# Mutating a minibinder against a glycerophosphodiester phosphodiesterase family protein

The target, a glycerophosphodiester phosphodiesterase family protein from Eubacteriales: MGDTKIWAHRGASEYAPENTLEAFELAVAQGADGVELDVQLTKDGELVVIHDETIDRTSNGRGNVIEYTLKELKNFNFNCSNPNYVYAEIPTLKEVYELLKPTNLIINVELKTGIIFYEGIEEKVLKLSKDMDFEDRVIYSSFNHYTIKKIKELNNKARTGLLYCDGWIGILEYAKN

The starting binder: EHVFYLTIGDLDVDADIEEHGENVYLRVETPDGDTLRFDFPLEMVENPRFQELIAQRIKMKTGKEVEVDLRVEQ

Modelled complex:
Amino acid sequence: MGDTKIWAHRGASEYAPENTLEAFELAVAQGADGVELDVQLTKDGELVVIHDETIDRTSNGRGNVIEYTLKELKNFNFNCSNPNYVYAEIPTLKEVYELLKPTNLIINVELKTGIIFYEGIEEKVLKLSKDMDFEDRVIYSSFNHYTIKKIKELNNKARTGLLYCDGWIGILEYAKN
Amino acid sequence: EHVFYLTIGDLDVDADIEEHGENVYLRVETPDGDTLRFDFPLEMVENPRFQELIAQRIKMKTGKEVEVDLRVEQ
């Protein structure tokens, strides 16, 4: 109990639509110690929280995240066709930081840079974390080694994690901090 | 069918609440015209920690500390 941390992957995603404020709220209420989430960029450069490069699986829309503005994305229903959820928006990372700021949760922010190389995403995530005083609350992770090296070059105090394709992750090591 | 009572102290807000599936959908319109949406399991209605989260989201949007009292009868 004291040494084990409970991480909610994309929030409380077994019940609520993954990567939504609803999933993160539920994870907090259920006593998670941290949440994991995925970030991508919109056409207009906004940081949004979504796992896939497309919106097809988690919303009532179709197409690539990078081809929509934030305003356009907010018009889709990201309830993952979950019969218990009437409507859910795609969150921005800023909205998640706002939600979690009064809590003690740590956030594992996974940068999705393995398929689309989002120019400037590392700088944007680091700047948002700094502007919102979240730097001590965030662990930056990626399967892309270059992304992790760039984050450390931009902020040598950043906590980072390299993710492995075989499913093993070192989140517990980073959560000790 | 359930009957809900919602009080959000000292803040002039419009609120709608309804059941959907196993969940409750709550919409709160703030005085500044922002809309806050909450969708959560019915079992969380009287959960104090969850009501604190509702209050915290309201505080983050309005700057106002409020007490949320959400109850269900039947």

Every structure and binding outcome here is a computed prediction, and none comes from measurement.

## 1. Pro41→Leu/Arg49→Asn/Gln56→His

The binder's Pro41, in strand 4, rests against target Tyr15 and Leu26. In its first helix, Arg49 contacts target Val28 and Ala29, hydrogen bonding to the Val28 backbone, and Gln56 touches target Pro102.

This mutant's predicted hold on the target is much weaker than the starting design's. It has no reliable modelled placement, so the mutations cannot be judged separately, and all are discarded.

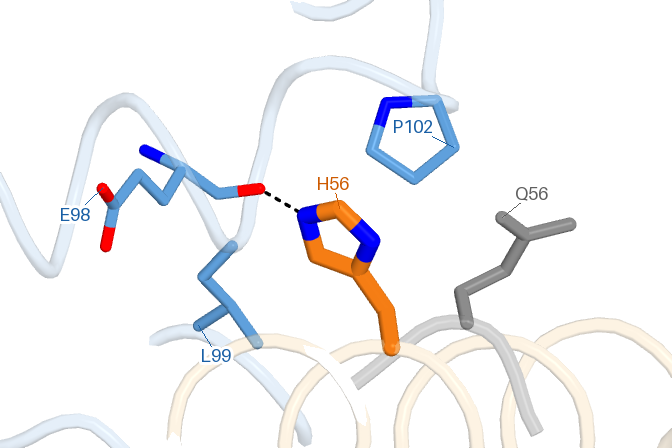
Gln56→His is shown with target Glu98, Leu99 and Pro102, with the old side chain gray, the new one orange and target residues blue. Throughout, dashed lines are the polar contacts of just the one model drawn; the text counts only contacts that most of the models share.

## 2. Glu22→Thr/Gln56→Asp

The binder's loop residue Glu22 hydrogen bonds through its backbone to target Asn84, while Gln56 lies against target Pro102.

The computed affinity falls far below that of the starting design, which is retained. The mutant's position on the target is uncertain. A short, negative aspartate may be unwelcome near target Glu98, but the threonine could also be responsible.

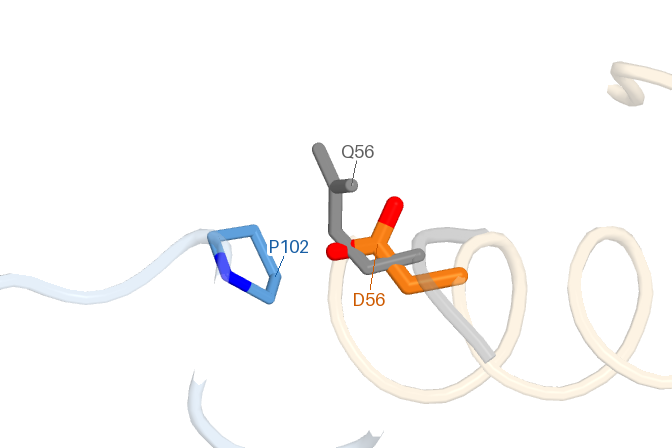
Gln56→Asp is shown beside target Pro102.

## 3. Asn23→Ile/Met44→Ile/Leu53→Met

Asn23, in binder strand 3, hydrogen bonds to target Tyr15 and the Asn84 backbone, and contacts Asn84 and Tyr85. The binder's loop residue Met44 touches target Leu26, and its helical Leu53 meets target Glu25 and Val28.

Relative to the starting design, predicted binding improves greatly, and this mutant becomes the best design so far. Ile23 gives up the hydrogen bonds and only grazes the target, but Ile44 adds target Ala29 to its contacts, and Met53 adds Leu99 and Thr103. Binder Tyr25 and Asn47 gain hydrogen bonds to the backbones of target Asn84 and Ala29, respectively, while binder His20 loses its packing. Broader nonpolar contact plausibly contributes, although no single mutation can be credited.

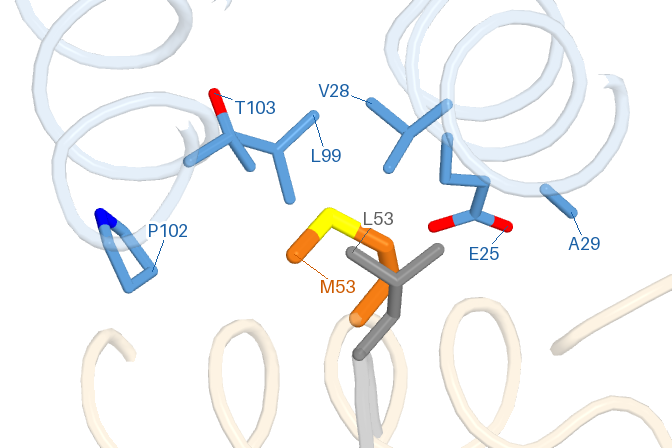
Leu53→Met is shown among target Glu25, Val28, Leu99 and Thr103.

## 4. Ile44→Phe

The binder's Ile44 sits against Leu26 and Ala29 on a target helix.

The predicted outcome is a gain in binding, and the mutation is carried forward. Phe44 keeps both contacts and also reaches target Tyr15 and Gln30, while binder Phe50 picks up target Leu26. The broad aromatic ring probably covers this largely nonpolar patch more fully than isoleucine can.

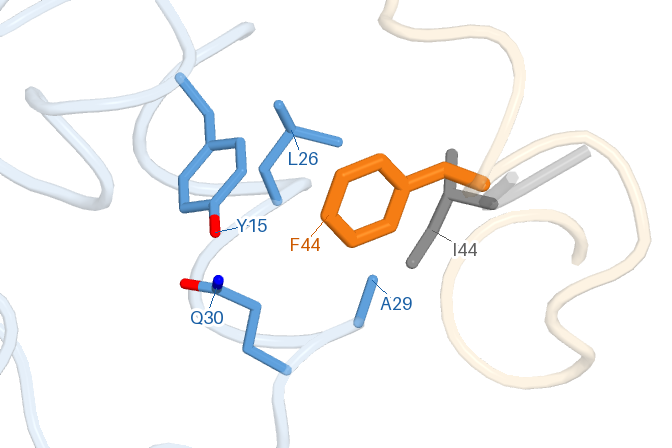
Ile44→Phe is shown with target Tyr15, Leu26, Ala29 and Gln30.

## 5. Phe50→Met

Phe50, in the binder's first helix, lies across target Glu25, Leu26 and Ala29.

In the Phe50→Met mutant, the modelled hold on the target is weaker than in the best design so far, so phenylalanine stays. Met50 retains Leu26 and Ala29 but loses Glu25. A slender, flexible chain seems to cover this helix face less well than a rigid ring.

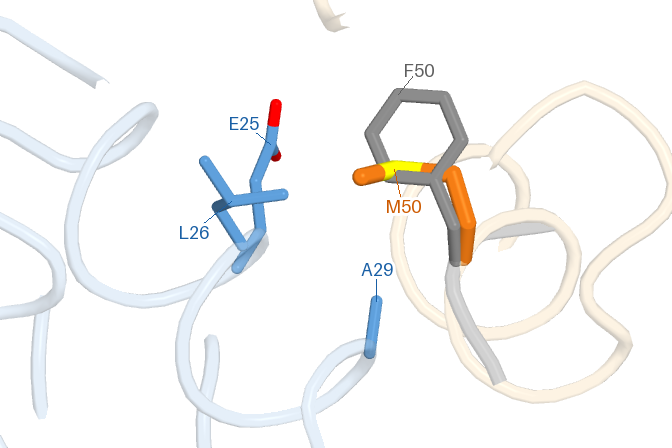
Phe50→Met is shown against target Glu25, Leu26 and Ala29.

## 6. Arg37→Leu/Asp39→Met/Met60→Gln

In binder strand 4, Arg37 has no persistent target contact at this stage, whereas Asp39 touches target Tyr85 and hydrogen bonds to the Val86 backbone. The binder's helical Met60 contacts target Glu95, Glu98 and Leu99.

The predicted affinity trails that of the best design so far by a wide margin, and the mutations are dropped. No dependable complex emerges. Methionine cannot match aspartate as a hydrogen bond acceptor, and glutamine puts a polar group near target Leu99, but the individual effects are unresolved.

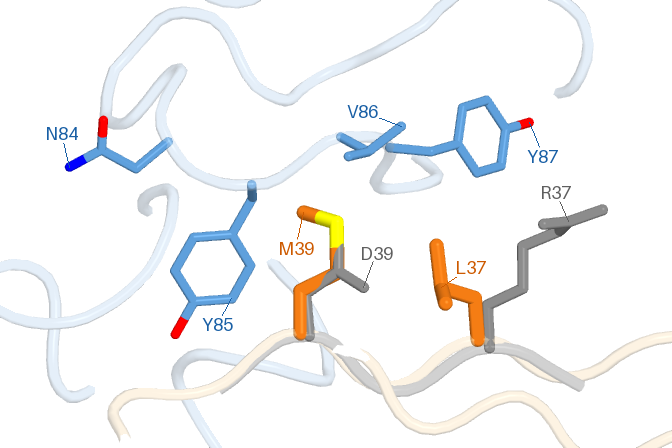
Asp39→Met and Arg37→Leu are shown near target Asn84, Tyr85, Val86 and Tyr87, with the mutant laid onto the earlier design's pose.

## 7. Phe40→Tyr

Phe40, also in binder strand 4, only brushes target Tyr85.

Against the best design so far, computed binding deteriorates sharply, so Phe40 is kept. Tyr40 makes no lasting target contact, but losing so faint a touch hardly explains the result. The added hydroxyl may disturb the binder's own packing.

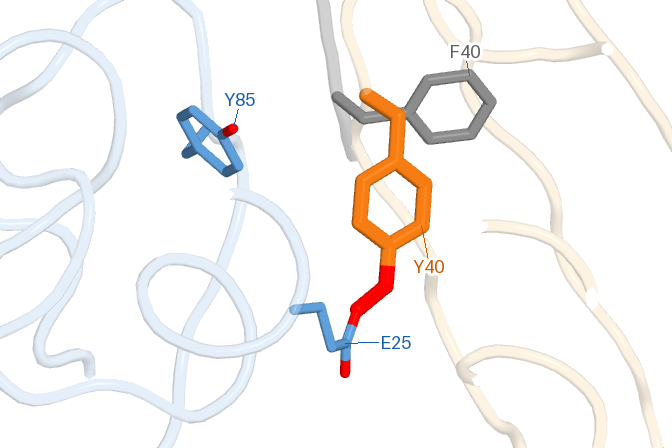
Phe40→Tyr is shown with target Glu25 and Tyr85.

## 8. Phe44→Asp

The ring of binder Phe44 spans target Tyr15, Leu26, Ala29 and Gln30.

The outcome is a large predicted loss of binding, and the mutation is rejected. The mutant cannot be placed on the target with confidence. Aspartate removes the ring and offers a charge to a mostly nonpolar surface, where shedding its surrounding water would probably be costly.

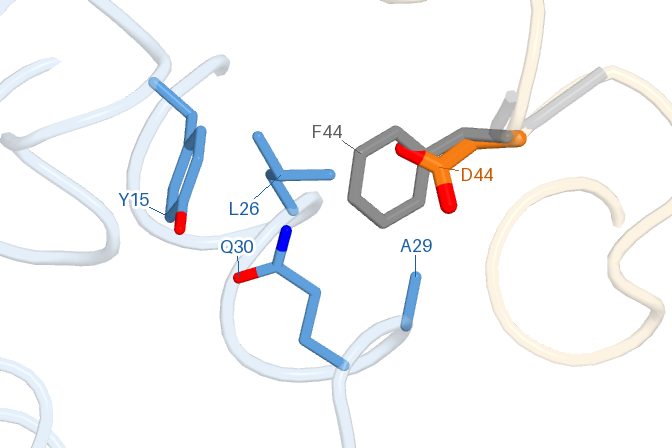
Phe44→Asp is shown with target Tyr15, Leu26, Ala29 and Gln30.

## 9. Gln56→Tyr

In the best design so far, binder Gln56 hydrogen bonds to the backbone of target Glu98 and contacts Leu99 and Pro102.

With tyrosine here, the binder's predicted hold is far weaker, so glutamine remains. Tyr56 preserves the hydrogen bond and the Pro102 contact but loses Leu99. Binder Met53 and Met60 lose target Thr103 and Glu95, respectively, and binder Asp39 loses its backbone hydrogen bond while approaching the like-charged target Glu22. Despite new contacts from binder Ile23 and Arg49, the bulky ring appears to shift the whole binder into a poorer fit.

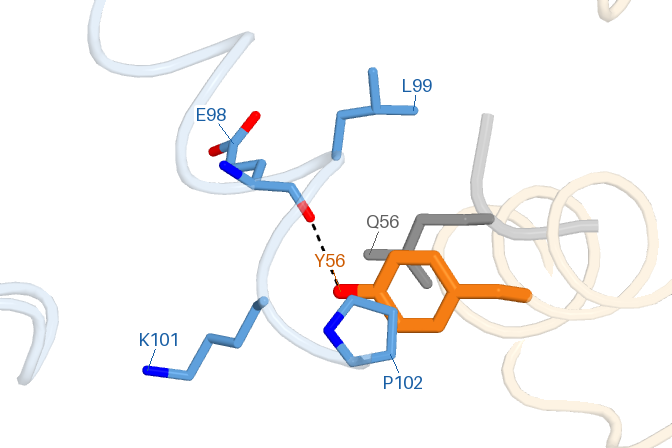
Gln56→Tyr is shown with target Glu98, Leu99, Lys101 and Pro102.

## 10. Glu22→Pro/Glu43→Phe

Both binder glutamates lie in loops, with Glu22 now just grazing target Asn84 and Glu43 just grazing target Tyr15.

The modelled affinity is far below that of the best design so far, and neither mutation is kept. Phe43 settles against Tyr15, while Pro22 has no consistent target contact. These contacts do not account for the loss. Proline may distort its loop, but the pair does not isolate that effect.

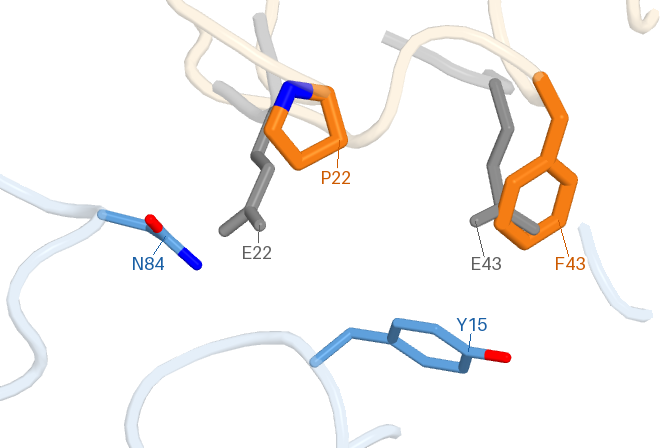
Glu43→Phe and Glu22→Pro are shown with target Tyr15 and Asn84.

## 11. Phe40→Leu

This mutation returns to binder Phe40, which makes only glancing contact with target Tyr85.

Relative to the best design so far, predicted binding worsens greatly, and Phe40 again stays. Leu40 still brushes Tyr85, but binder Phe50 loses target Leu26. Since both tyrosine and leucine fare poorly, the exact shape of phenylalanine may support neighboring interface residues from within the binder.

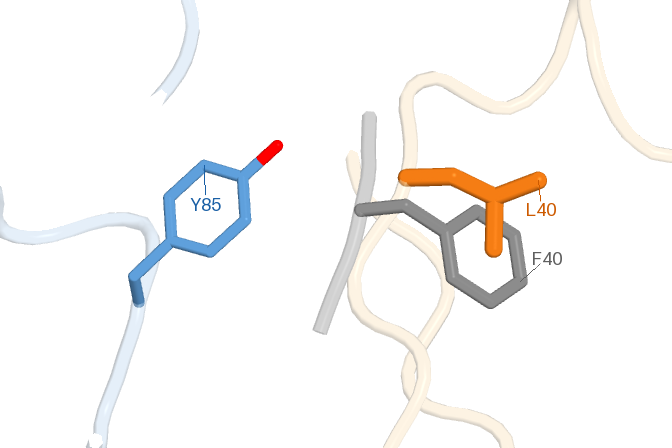
Phe40→Leu is shown beside target Tyr85.

## 12. Thr35→Val/Phe38→Asn

Both positions belong to binder strand 4. Thr35 has no regular contact with the target, and Phe38 lightly touches target Glu25.

The computed outcome is a gain in binding, making this the best design so far. Val35 remains off the interface, while Asn38 hydrogen bonds to Glu25. Binder Arg37 regains the contact with target Tyr87 that it had at the start, and binder Phe50 loses target Ala29. An amide donor should suit a carboxylate better than a phenyl ring does, although valine, which favors strands, may also contribute.

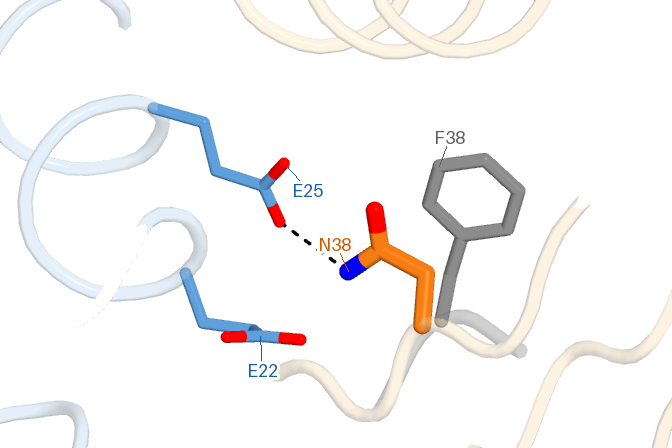
Phe38→Asn is shown with target Glu22 and Glu25.

## 13. Pro41→Ala

The ring of binder Pro41 nestles against target Tyr15 and Leu26.

In the Pro41→Ala mutant, the expected hold on the target is much weaker than in the best design so far, so proline is retained. Ala41 loses Leu26 and only skims target Tyr15 and Tyr85. Proline probably supplies both a compact nonpolar shape and a constrained backbone, which would also fit the poor showing of the earlier mutant containing Leu41.

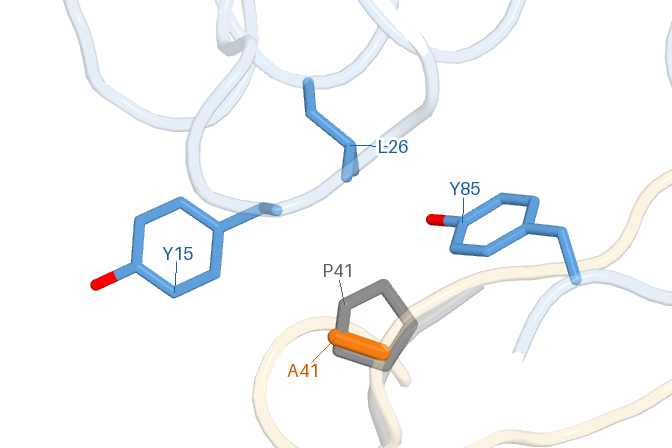
Pro41→Ala is shown with target Tyr15, Leu26 and Tyr85.

## 14. Phe44→Ile/Ile54→Glu/Arg57→Tyr

Binder Phe44 covers target Tyr15, Leu26, Ala29 and Gln30. In the binder's first helix, Ile54 grazes target Glu25, while Arg57 forms salt bridges with target Glu22 and Glu25 and contacts Leu21 and Leu99.

The predicted affinity falls far short of the best design so far, and the mutations are discarded. No trustworthy placement is found. An earlier design docked with Ile44, which casts suspicion on the other mutations. Together they remove a positive charge and add a negative one beside the target's glutamates, although their shares of the loss are unknown.

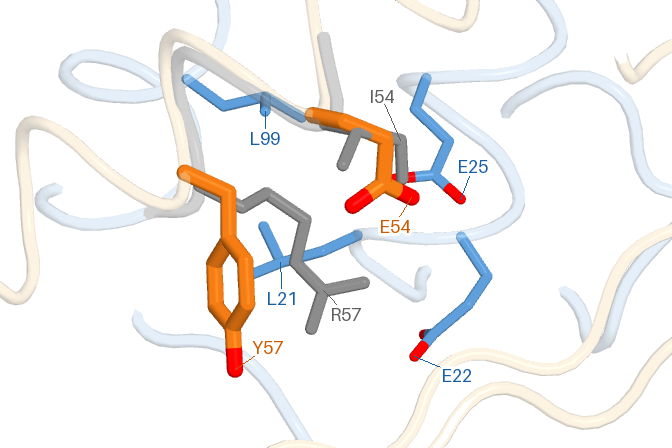
Arg57→Tyr and Ile54→Glu are shown near target Leu21, Glu22, Glu25 and Leu99, with the mutant laid onto the earlier design's pose.

## 15. Asp39→Ser

Binder Asp39 rests on target Tyr85 and hydrogen bonds to the Val86 backbone.

Compared with the best design so far, modelled binding deteriorates steeply, so aspartate stays. Ser39 still touches Tyr85 but loses the hydrogen bond, and binder Phe44 loses target Tyr15. Serine is probably too short to replace the carboxylate that ties this strand to the target loop.

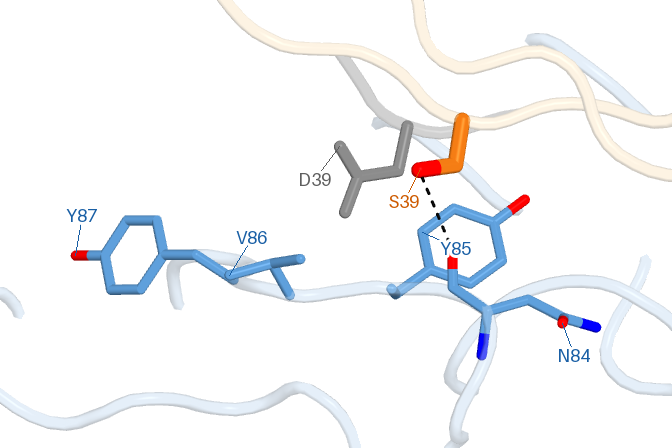
Asp39→Ser is shown with target Asn84, Tyr85, Val86 and Tyr87.

## The final design and what the target favors

Mutant 12 is the best overall, with a confidently modelled interface and far stronger predicted binding than the starting design. It carries Asn23→Ile/Thr35→Val/Phe38→Asn/Met44→Phe/Leu53→Met.

Its sequence: EHVFYLTIGDLDVDADIEEHGEIVYLRVETPDGDVLRNDFPLEFVENPRFQEMIAQRIKMKTGKEVEVDLRVEQ

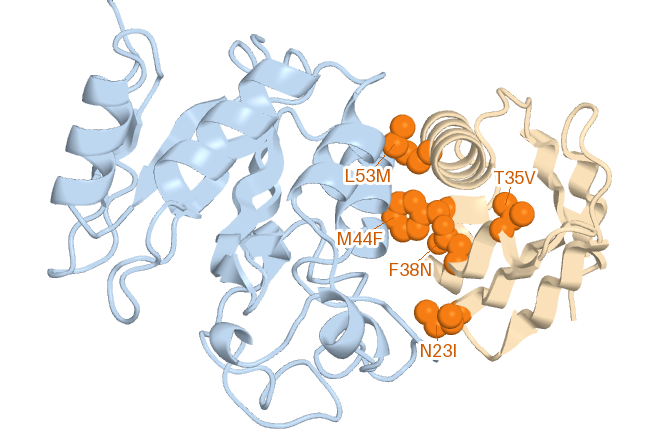
The final complex is shown with the target pale blue, the binder pale orange and side chains that differ from the start as orange spheres.

The predictions favor nonpolar cover over target Tyr15, Leu26 and Ala29, supplied by a compact proline at binder position 41 and phenylalanine rings at 44 and 50. Binder Met53 and Met60 extend the packing to target Leu99, with glutamine fitting better than tyrosine at 56.

The favored polar partners are binder Arg57 for target Glu22 and Glu25, Asn38 for Glu25, and Asp39 for the Val86 backbone. Support for Arg57, Asn38 and the methionines rests on modelled contacts and combined mutations, so it is less direct.

The predictions argue against a negative charge at binder position 44, smaller side chains at 39 and 41, and a bulky ring at 56. They also favor leaving binder Phe40 alone, even though it scarcely meets the target.